The starting design is a nanobody (VHH) modelled against a DUF2267 domain-containing protein from Salinisphaera. It sits on a mostly helical patch, held largely by CDR2 and CDR3. All structures and binding effects described here are computed predictions, not experimental results.

Target: MPELGLATIDTSVQETNRWLDALMSELGTHDKQYAFQTLRAVLTTLRDRLPLDQCARFGAQLPLLIRGLYYEGFVPADVPKKYRRADEWRQAIARAGTHIGAEQAGIASRAVFRVLDRELDAGLMNKIGESLPDDIHAVVLH

Starting design: QVQLVESGGGLVQVGGSLRLSCVVSGSISSLNVMGWYRQAPGKRREMVADITSSGSPGYAGSVKGRFTISRDNAKKTSYLQMNNVKPEDTGVYYCRLASYGDYWGQGTQVTVSS

This is the structural model for those sequences.
């Protein structure tokens, strides 16, 4: 394989691994599979809760492989979901990631959002937070 | 096949104005974000501004208040109005169309001179 032909793939893998390593640290785990599934569950839940404009803006800033996870199974006609309460958010996370119980969904959400805050533009993340209902926004702060 | 063509780059004096345009050809998803990025020599490419299909703009802090992004969906065109330009605005400006994947233009040079 030409090394130049693989550079985009190598970069995408490196970025994905960097995000997963950061998430493992935030979750306090060495289980990379758990971190990967947690990332998927939180990102797809966020995707479905955001207004469609903000869903697209956020997705545009994700690394390529992580954007693939973010858009897996996406049904734009069904978004945004309308629920406003923190317990509904936690239940949505638990449904998207059956390895996560509803009691652990808050921890998972905060851990992923700490990684997002580190990796993505602060202006974008502020706008994403403002797009969420206050009760849900409080869950993902920290 | 989707293609992006930038225009409007060139030489501009400090404090002056310049307008960049990006025309998209081909079929595009209605779920998209148009954007402008720039790259100065020896620096990484950075986001300057983006705009959603409904017209909601976003800006990097370094250009907020000086640059304005807009789009014309019928013409599949985005515009970057650069006002009160500074030497640090010098670089190659790239148009981006983002949806599930990315499309990039070839870039247009903007040079700010004193």
């Amino acid at each position: 394989m030409p090394e130049l032909g693989l550079a985009t793939i190598d970069t995408s893998v490196q970025e994905t691994n960097r995000w997963l390593d950061a998430l493992m640290s935030e979750l306090g785990t060495h289980d990379k599979q758990y971190a990967f599934q947690t990332l998927r569950a939180v990102l797809t839940t966020l995707r479905d809760r955001l207004p469609l404009d903000q869903c697209a803006r956020f997705g545009a800033q994700l690394p390529l492989l992580i954007r693939g996870l973010y858009y897996e199974g996406f049904v734009p006609a069904d978004v945004p979901k309308k629920y406003r309460r923190a317990d509904e958010w936690r239940q949505a996370i638990a449904r998207a990631g059956t390895h996560i119980g509803a009691e652990q969904a808050g921890i998972a959400s905060r851990a992923v959002f700490r990684v997002l805050d580190r990796e993505l533009d602060a202006g974008l993340m502020n706008k994403i937070g403002e797009s969420l209902p206050d009760d849900i926004h409080a869950v993902v702060l920290h | 096949q989707v293609q992006l063509v930038e225009s409007g780059g060139g030489l501009v004096q400090v404090g002056g104005s310049l307008r960049l345009s990006c025309v998209v050809s081909g079929s595009i998803s209605s779920l998209n974000v148009m954007g402008w990025y720039r790259q100065a020599p020896g620096k990484r490419r950075e986001m300057v501004a983006d705009i959603t299909s409904s017209g909601s703009p976003g800006y990097a802090g370094s250009v907020k208040g000086r640059f304005t992004i807009s789009r014309d969906n019928a013409k599949k065109t985005s515009y970057l109005q650069m006002n009160n330009v500074k030497p640090e605005d010098t670089g190659v400006y790239y148009c981006r169309l983002a949806s599930y994947g990315d499309y990039w233009g070839q870039g247009t040079q903007v040079t700010v001179s004193s």

Numbering is sequential along each chain and follows no antibody scheme. In CDR2, binder D50 forms a salt bridge with target R57, while binder T52 and S54 hydrogen-bond to target D53. In CDR3, binder R96 and A98 meet target A60, binder Y100 lies against target Y71, and binder D102 pairs with target R67. Binder L31 and V33 add nonpolar contacts around target A56, and framework Y37 hydrogen-bonds to target Q61. Each round mutates the template, the best binder so far.

For S56->D in round 1, the model expects binding to rise. The CDR2 serine hydrogen-bonds to target R57. Aspartate keeps the backbone bond, forms salt bridges with target R57 and K127, and hydrogen-bonds to target Q54. This charge pairing probably outweighs the nearness of acidic target D53 and the loss of binder T52's hydrogen bond to it. The variant becomes the template.

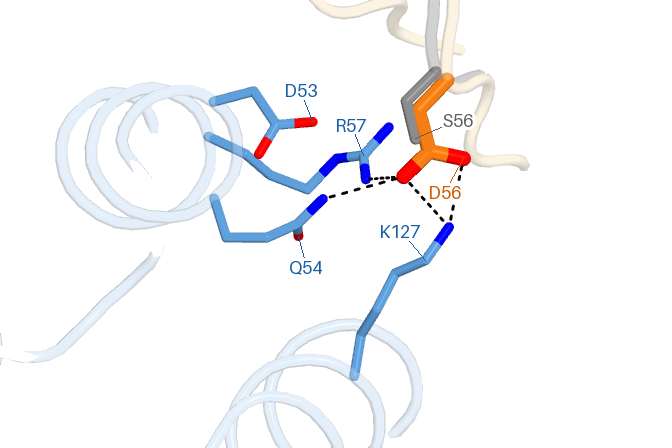
S56->D beside target D53, Q54, R57 and K127, with the old side chain gray, the new one orange and target residues blue. These views use one predicted model apiece and draw its polar contacts as dashes; the text goes by what most predictions agree on, which may be fewer bonds.

Round 2 sets S99->A against the template, and predicted binding favors the template. The CDR3 serine only grazes target R67 and Y71, and alanine grazes Y71 alone. Such faint contacts do not clearly explain the decline. Serine stays.

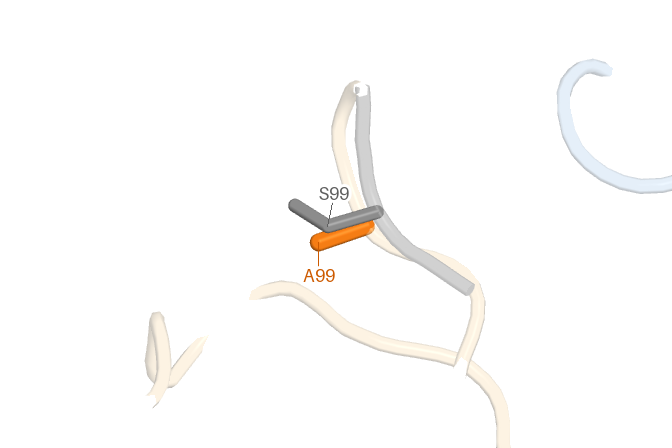
S99->A, with no target residue near enough to be drawn.

With G58->F in place in round 3, the binder is predicted to outperform the template. Glycine at this CDR2 position hardly reaches target R57, whereas the phenyl ring rests on target G123 and L124. A glycine and a leucine offer a surface suited to a flat nonpolar ring, and covering it is the likely source of the gain. F58 is carried forward.

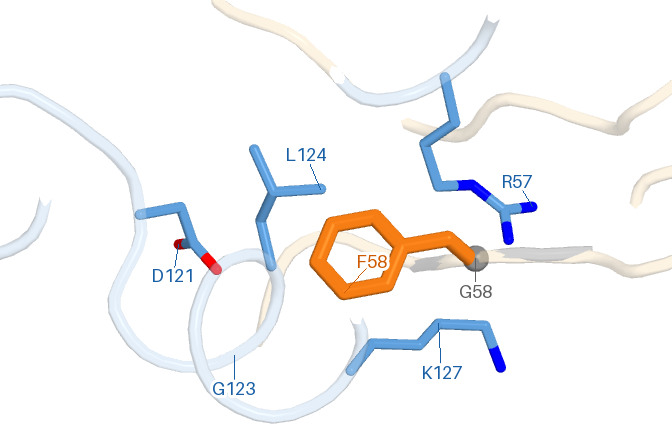
G58->F with target R57, D121, G123, L124 and K127.

For D50->T in round 4, the model expects binding to fall sharply. The CDR2 aspartate forms a salt bridge with target R57, which neutral threonine cannot do. The variant has no reliable docked position, suggesting that this charge pair helps anchor the binder. D50 is retained.

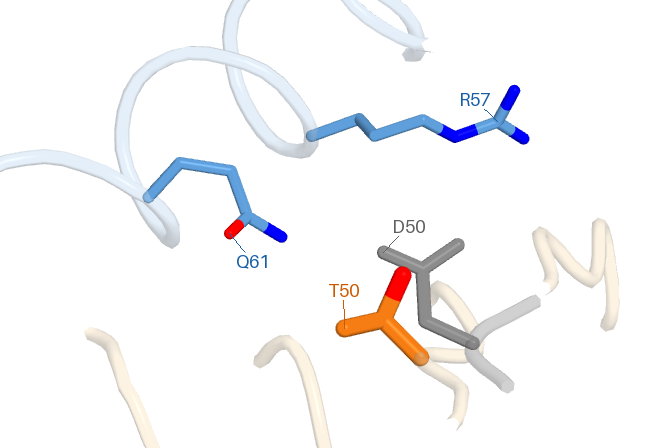
D50->T near target R57 and Q61.

Round 5 compares N32->R with the template, which holds a large advantage in predicted binding. The CDR1 asparagine just brushes target A56, and with arginine the binder cannot be placed with confidence. A long, charged side chain may fit poorly here, but the contacts establish no cause. The mutation is dropped.

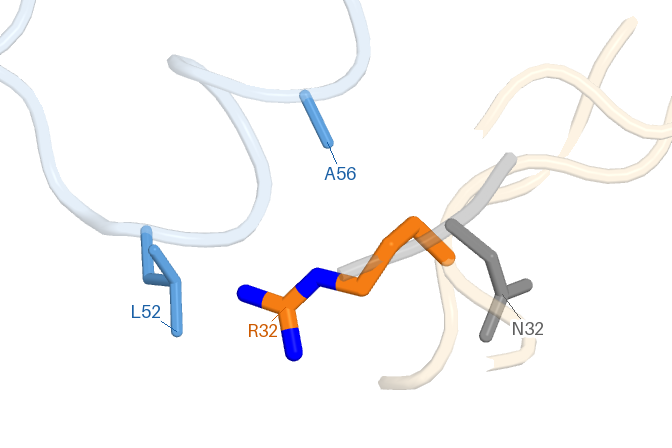
N32->R near target L52 and A56, with the variant overlaid on the earlier pose.

With D56->R in round 6, the binder is predicted to underperform the template by a wide margin. The aspartate pairs with target R57 and K127, while the variant settles into no convincing arrangement. Reversing the charge presumably turns attraction to these basic residues into repulsion. D56 remains.

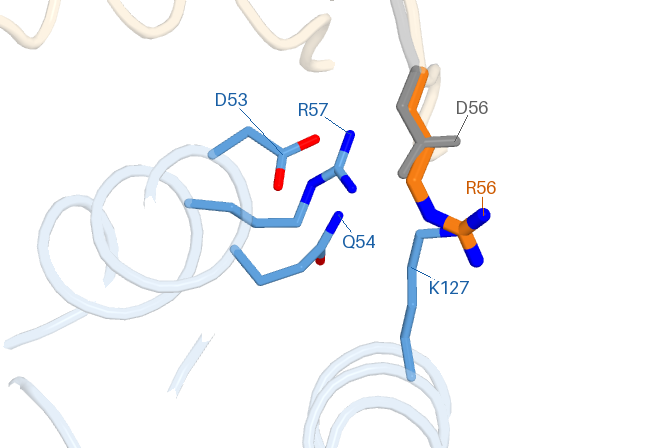
D56->R overlaid on the earlier pose, with target D53, Q54, R57 and K127.

For D56->E in round 7, the model expects binding to fall. Glutamate keeps the salt bridges to target R57 and K127 and the hydrogen bond to target Q54, and its charge is no longer close to target D53. Binder S53 gains a hydrogen bond to that residue, but binder T52 stops packing against target R57. The contacts give no clear explanation, though the longer, more flexible side chain may fit less snugly. The template keeps aspartate.

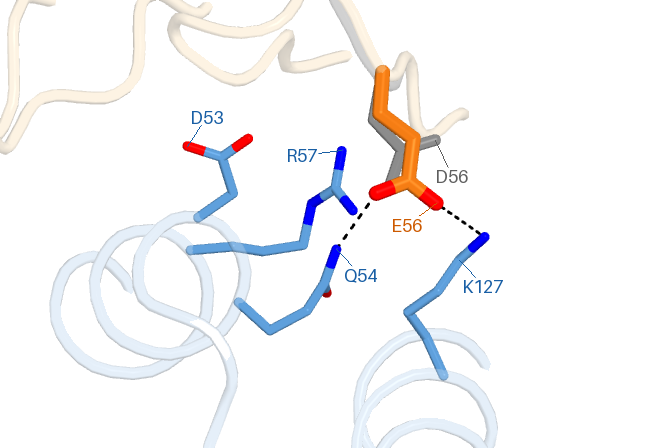
D56->E among target D53, Q54, R57 and K127.

Round 8 weighs Y100->W against the template, and predicted binding strongly favors the template. Both rings lie against target Y71 from CDR3. With tryptophan, however, binder L31 loses contact with target A56 and Y71, and binder V33 with target R57. The bulkier ring may disturb how the loops sit, although these losses need not account for the whole drop. Y100 is kept.

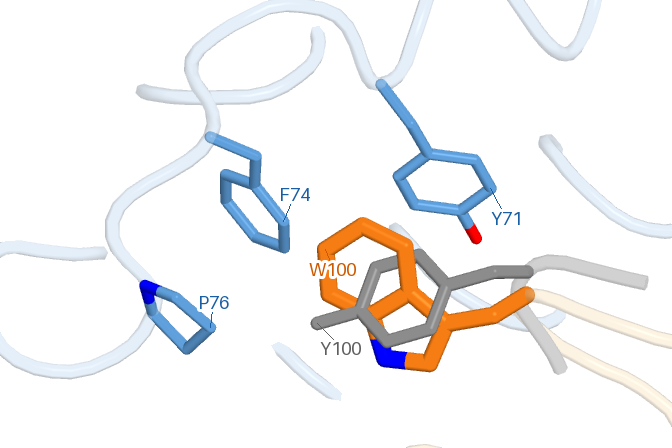
Y100->W beside target Y71, F74 and P76.

With F58->Y/S99->P in round 9, the binder is predicted to outperform the template. Tyrosine keeps the ring on target G123 and L124, extends the packing to target K127, and hydrogen-bonds to target D121 and the backbone of L124. Proline replaces a marginal serine contact with packing against target A56, G59, A60 and Y71, a largely nonpolar surface that suits its compact ring. It may also stiffen CDR3.

Elsewhere, binder T52 regains its hydrogen bond to target D53, while binder L31 loses contact with target A56 and Y71 and binder R96 no longer packs against target A60. Neither mutation is tested alone, so the gain belongs to the pair, and both enter the template.

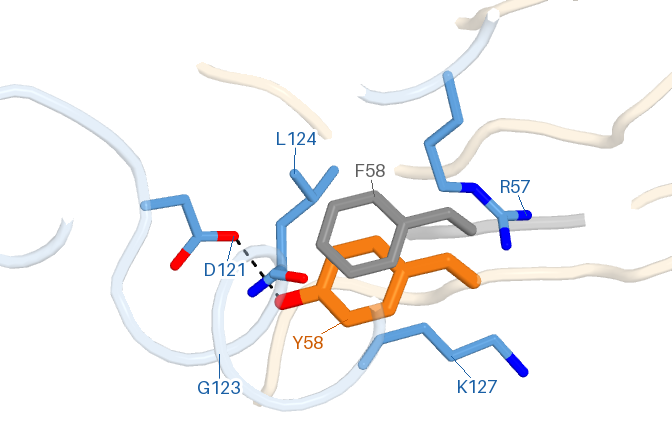
F58->Y with target R57, D121, G123, L124 and K127.

For A98->S in round 10, the model expects binding to fall steeply. The CDR3 alanine presses against target A60, but serine makes no lasting contact. The binder shifts position, and its Y58 loses contact with target K127. A hydroxyl is probably unwelcome in this close nonpolar fit. Alanine stays.

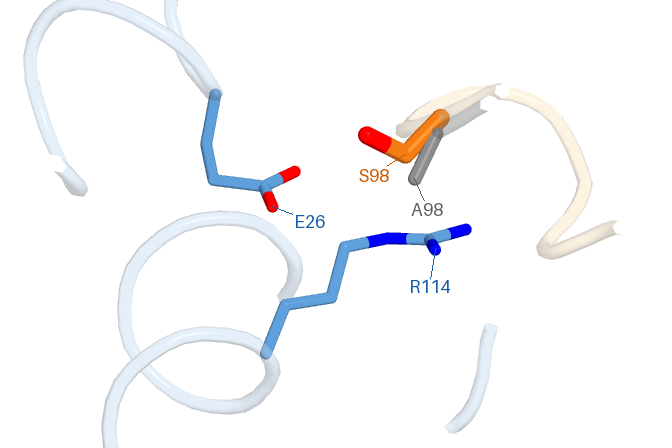
A98->S with target E26 and R114, the old binder overlaid on the new pose.

Round 11 sets R96->E/A98->F against the template, which comes out far ahead in predicted binding. In the template, these CDR3 residues converge on target A60, the arginine bonding to its backbone and the alanine packing against it. The variant has no dependable binding position. Glutamate might be expected to suit nearby target R67, but it cannot donate the backbone hydrogen bond, and phenylalanine may be too large. Their effects cannot be separated, and neither is kept.

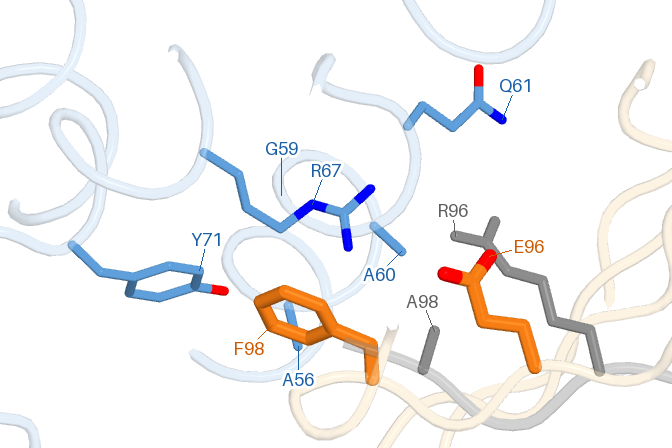
R96->E/A98->F with target A56, G59, A60, Q61, R67 and Y71.

With T52->N/Y58->V in round 12, the binder is predicted to fall far short of the template. Threonine hydrogen-bonds to target D53 and packs against it and R57, while tyrosine covers the patch around target L124. The variant cannot be docked reliably. Asparagine changes the hydrogen-bond geometry and valine lacks both ring and hydroxyl, so either or both could be responsible. The template is unchanged.

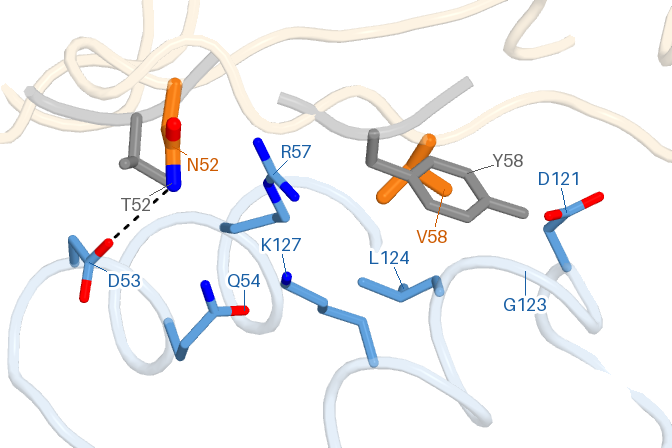
T52->N/Y58->V with target D53, Q54, R57, D121, G123, L124 and K127.

For R96->N in round 13, the model expects binding to drop markedly. Arginine bonds to the backbone of target A60, whereas the shorter asparagine holds no stable contact. Binder T52 also loses its hydrogen bond to target D53. Arginine's reach to the backbone appears to be worth more than relief from the like charge of target R67. R96 is retained.

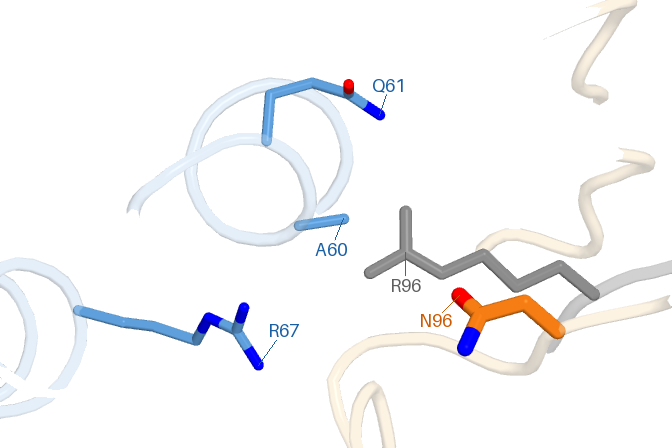
R96->N near target A60, Q61 and R67.

Round 14 compares D102->E with the template, and predicted binding is about level. Either acid forms the salt bridge from CDR3 to target R67, suggesting that side-chain length matters less here than at binder position 56. With no gain, D102 stays.

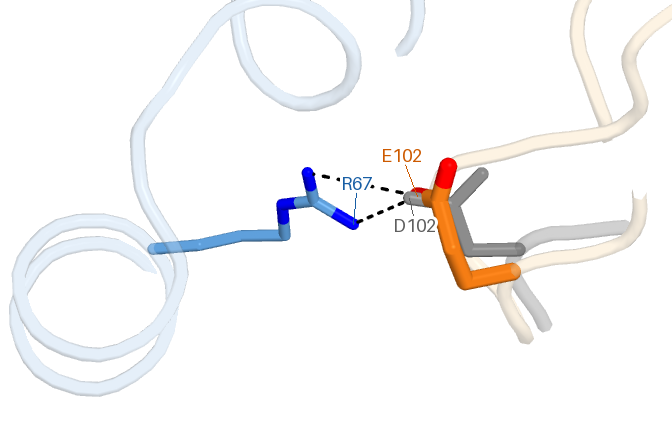
D102->E beside target R67.

With T52->L in round 15, the binder is predicted to underperform the template substantially. Leucine still packs against target D53 and R57 but cannot make threonine's hydrogen bond to D53. Binder S54 loses its bond to the same residue, and binder P99 loses contact with target G59. A larger nonpolar group probably leaves the target's carboxylate short of polar partners. Threonine is kept.

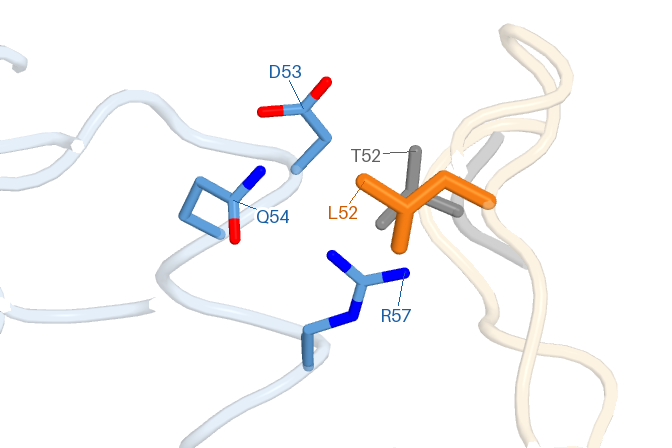
T52->L with target D53, Q54 and R57.

The best design overall comes from round 9 and differs from the start by S56->D/G58->Y/S99->P. Its predicted binding is far better than that of the starting design, and its interface is modelled with confidence.

Final design: QVQLVESGGGLVQVGGSLRLSCVVSGSISSLNVMGWYRQAPGKRREMVADITSSGDPYYAGSVKGRFTISRDNAKKTSYLQMNNVKPEDTGVYYCRLAPYGDYWGQGTQVTVSS

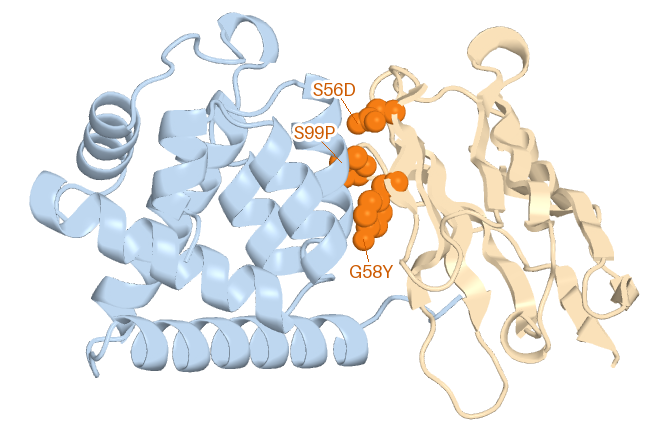
The final complex, with the target pale blue, the binder pale orange and the side chains that differ from the start as orange spheres.

The predictions favor a CDR2 that matches the target's charges: aspartate at binder position 50 for target R57, aspartate at 56 for target R57 and K127, and a small hydroxyl-bearing residue, threonine, at 52 for target D53. They also favor an aromatic ring at binder position 58 over target G123 and L124, with tyrosine at 58 and proline at 99 the best combination tried. In CDR3, the preferred residues are arginine at 96 and alanine at 98 against target A60, tyrosine at 100 against target Y71, and either acid at 102 opposite target R67.

The predictions argue against removing the charge at binder position 50, reversing the charge or lengthening the side chain at 56, and replacing arginine with asparagine at 96. They also disfavor serine at 98, alanine at 99, and added bulk in the form of arginine at 32, leucine at 52 or tryptophan at 100.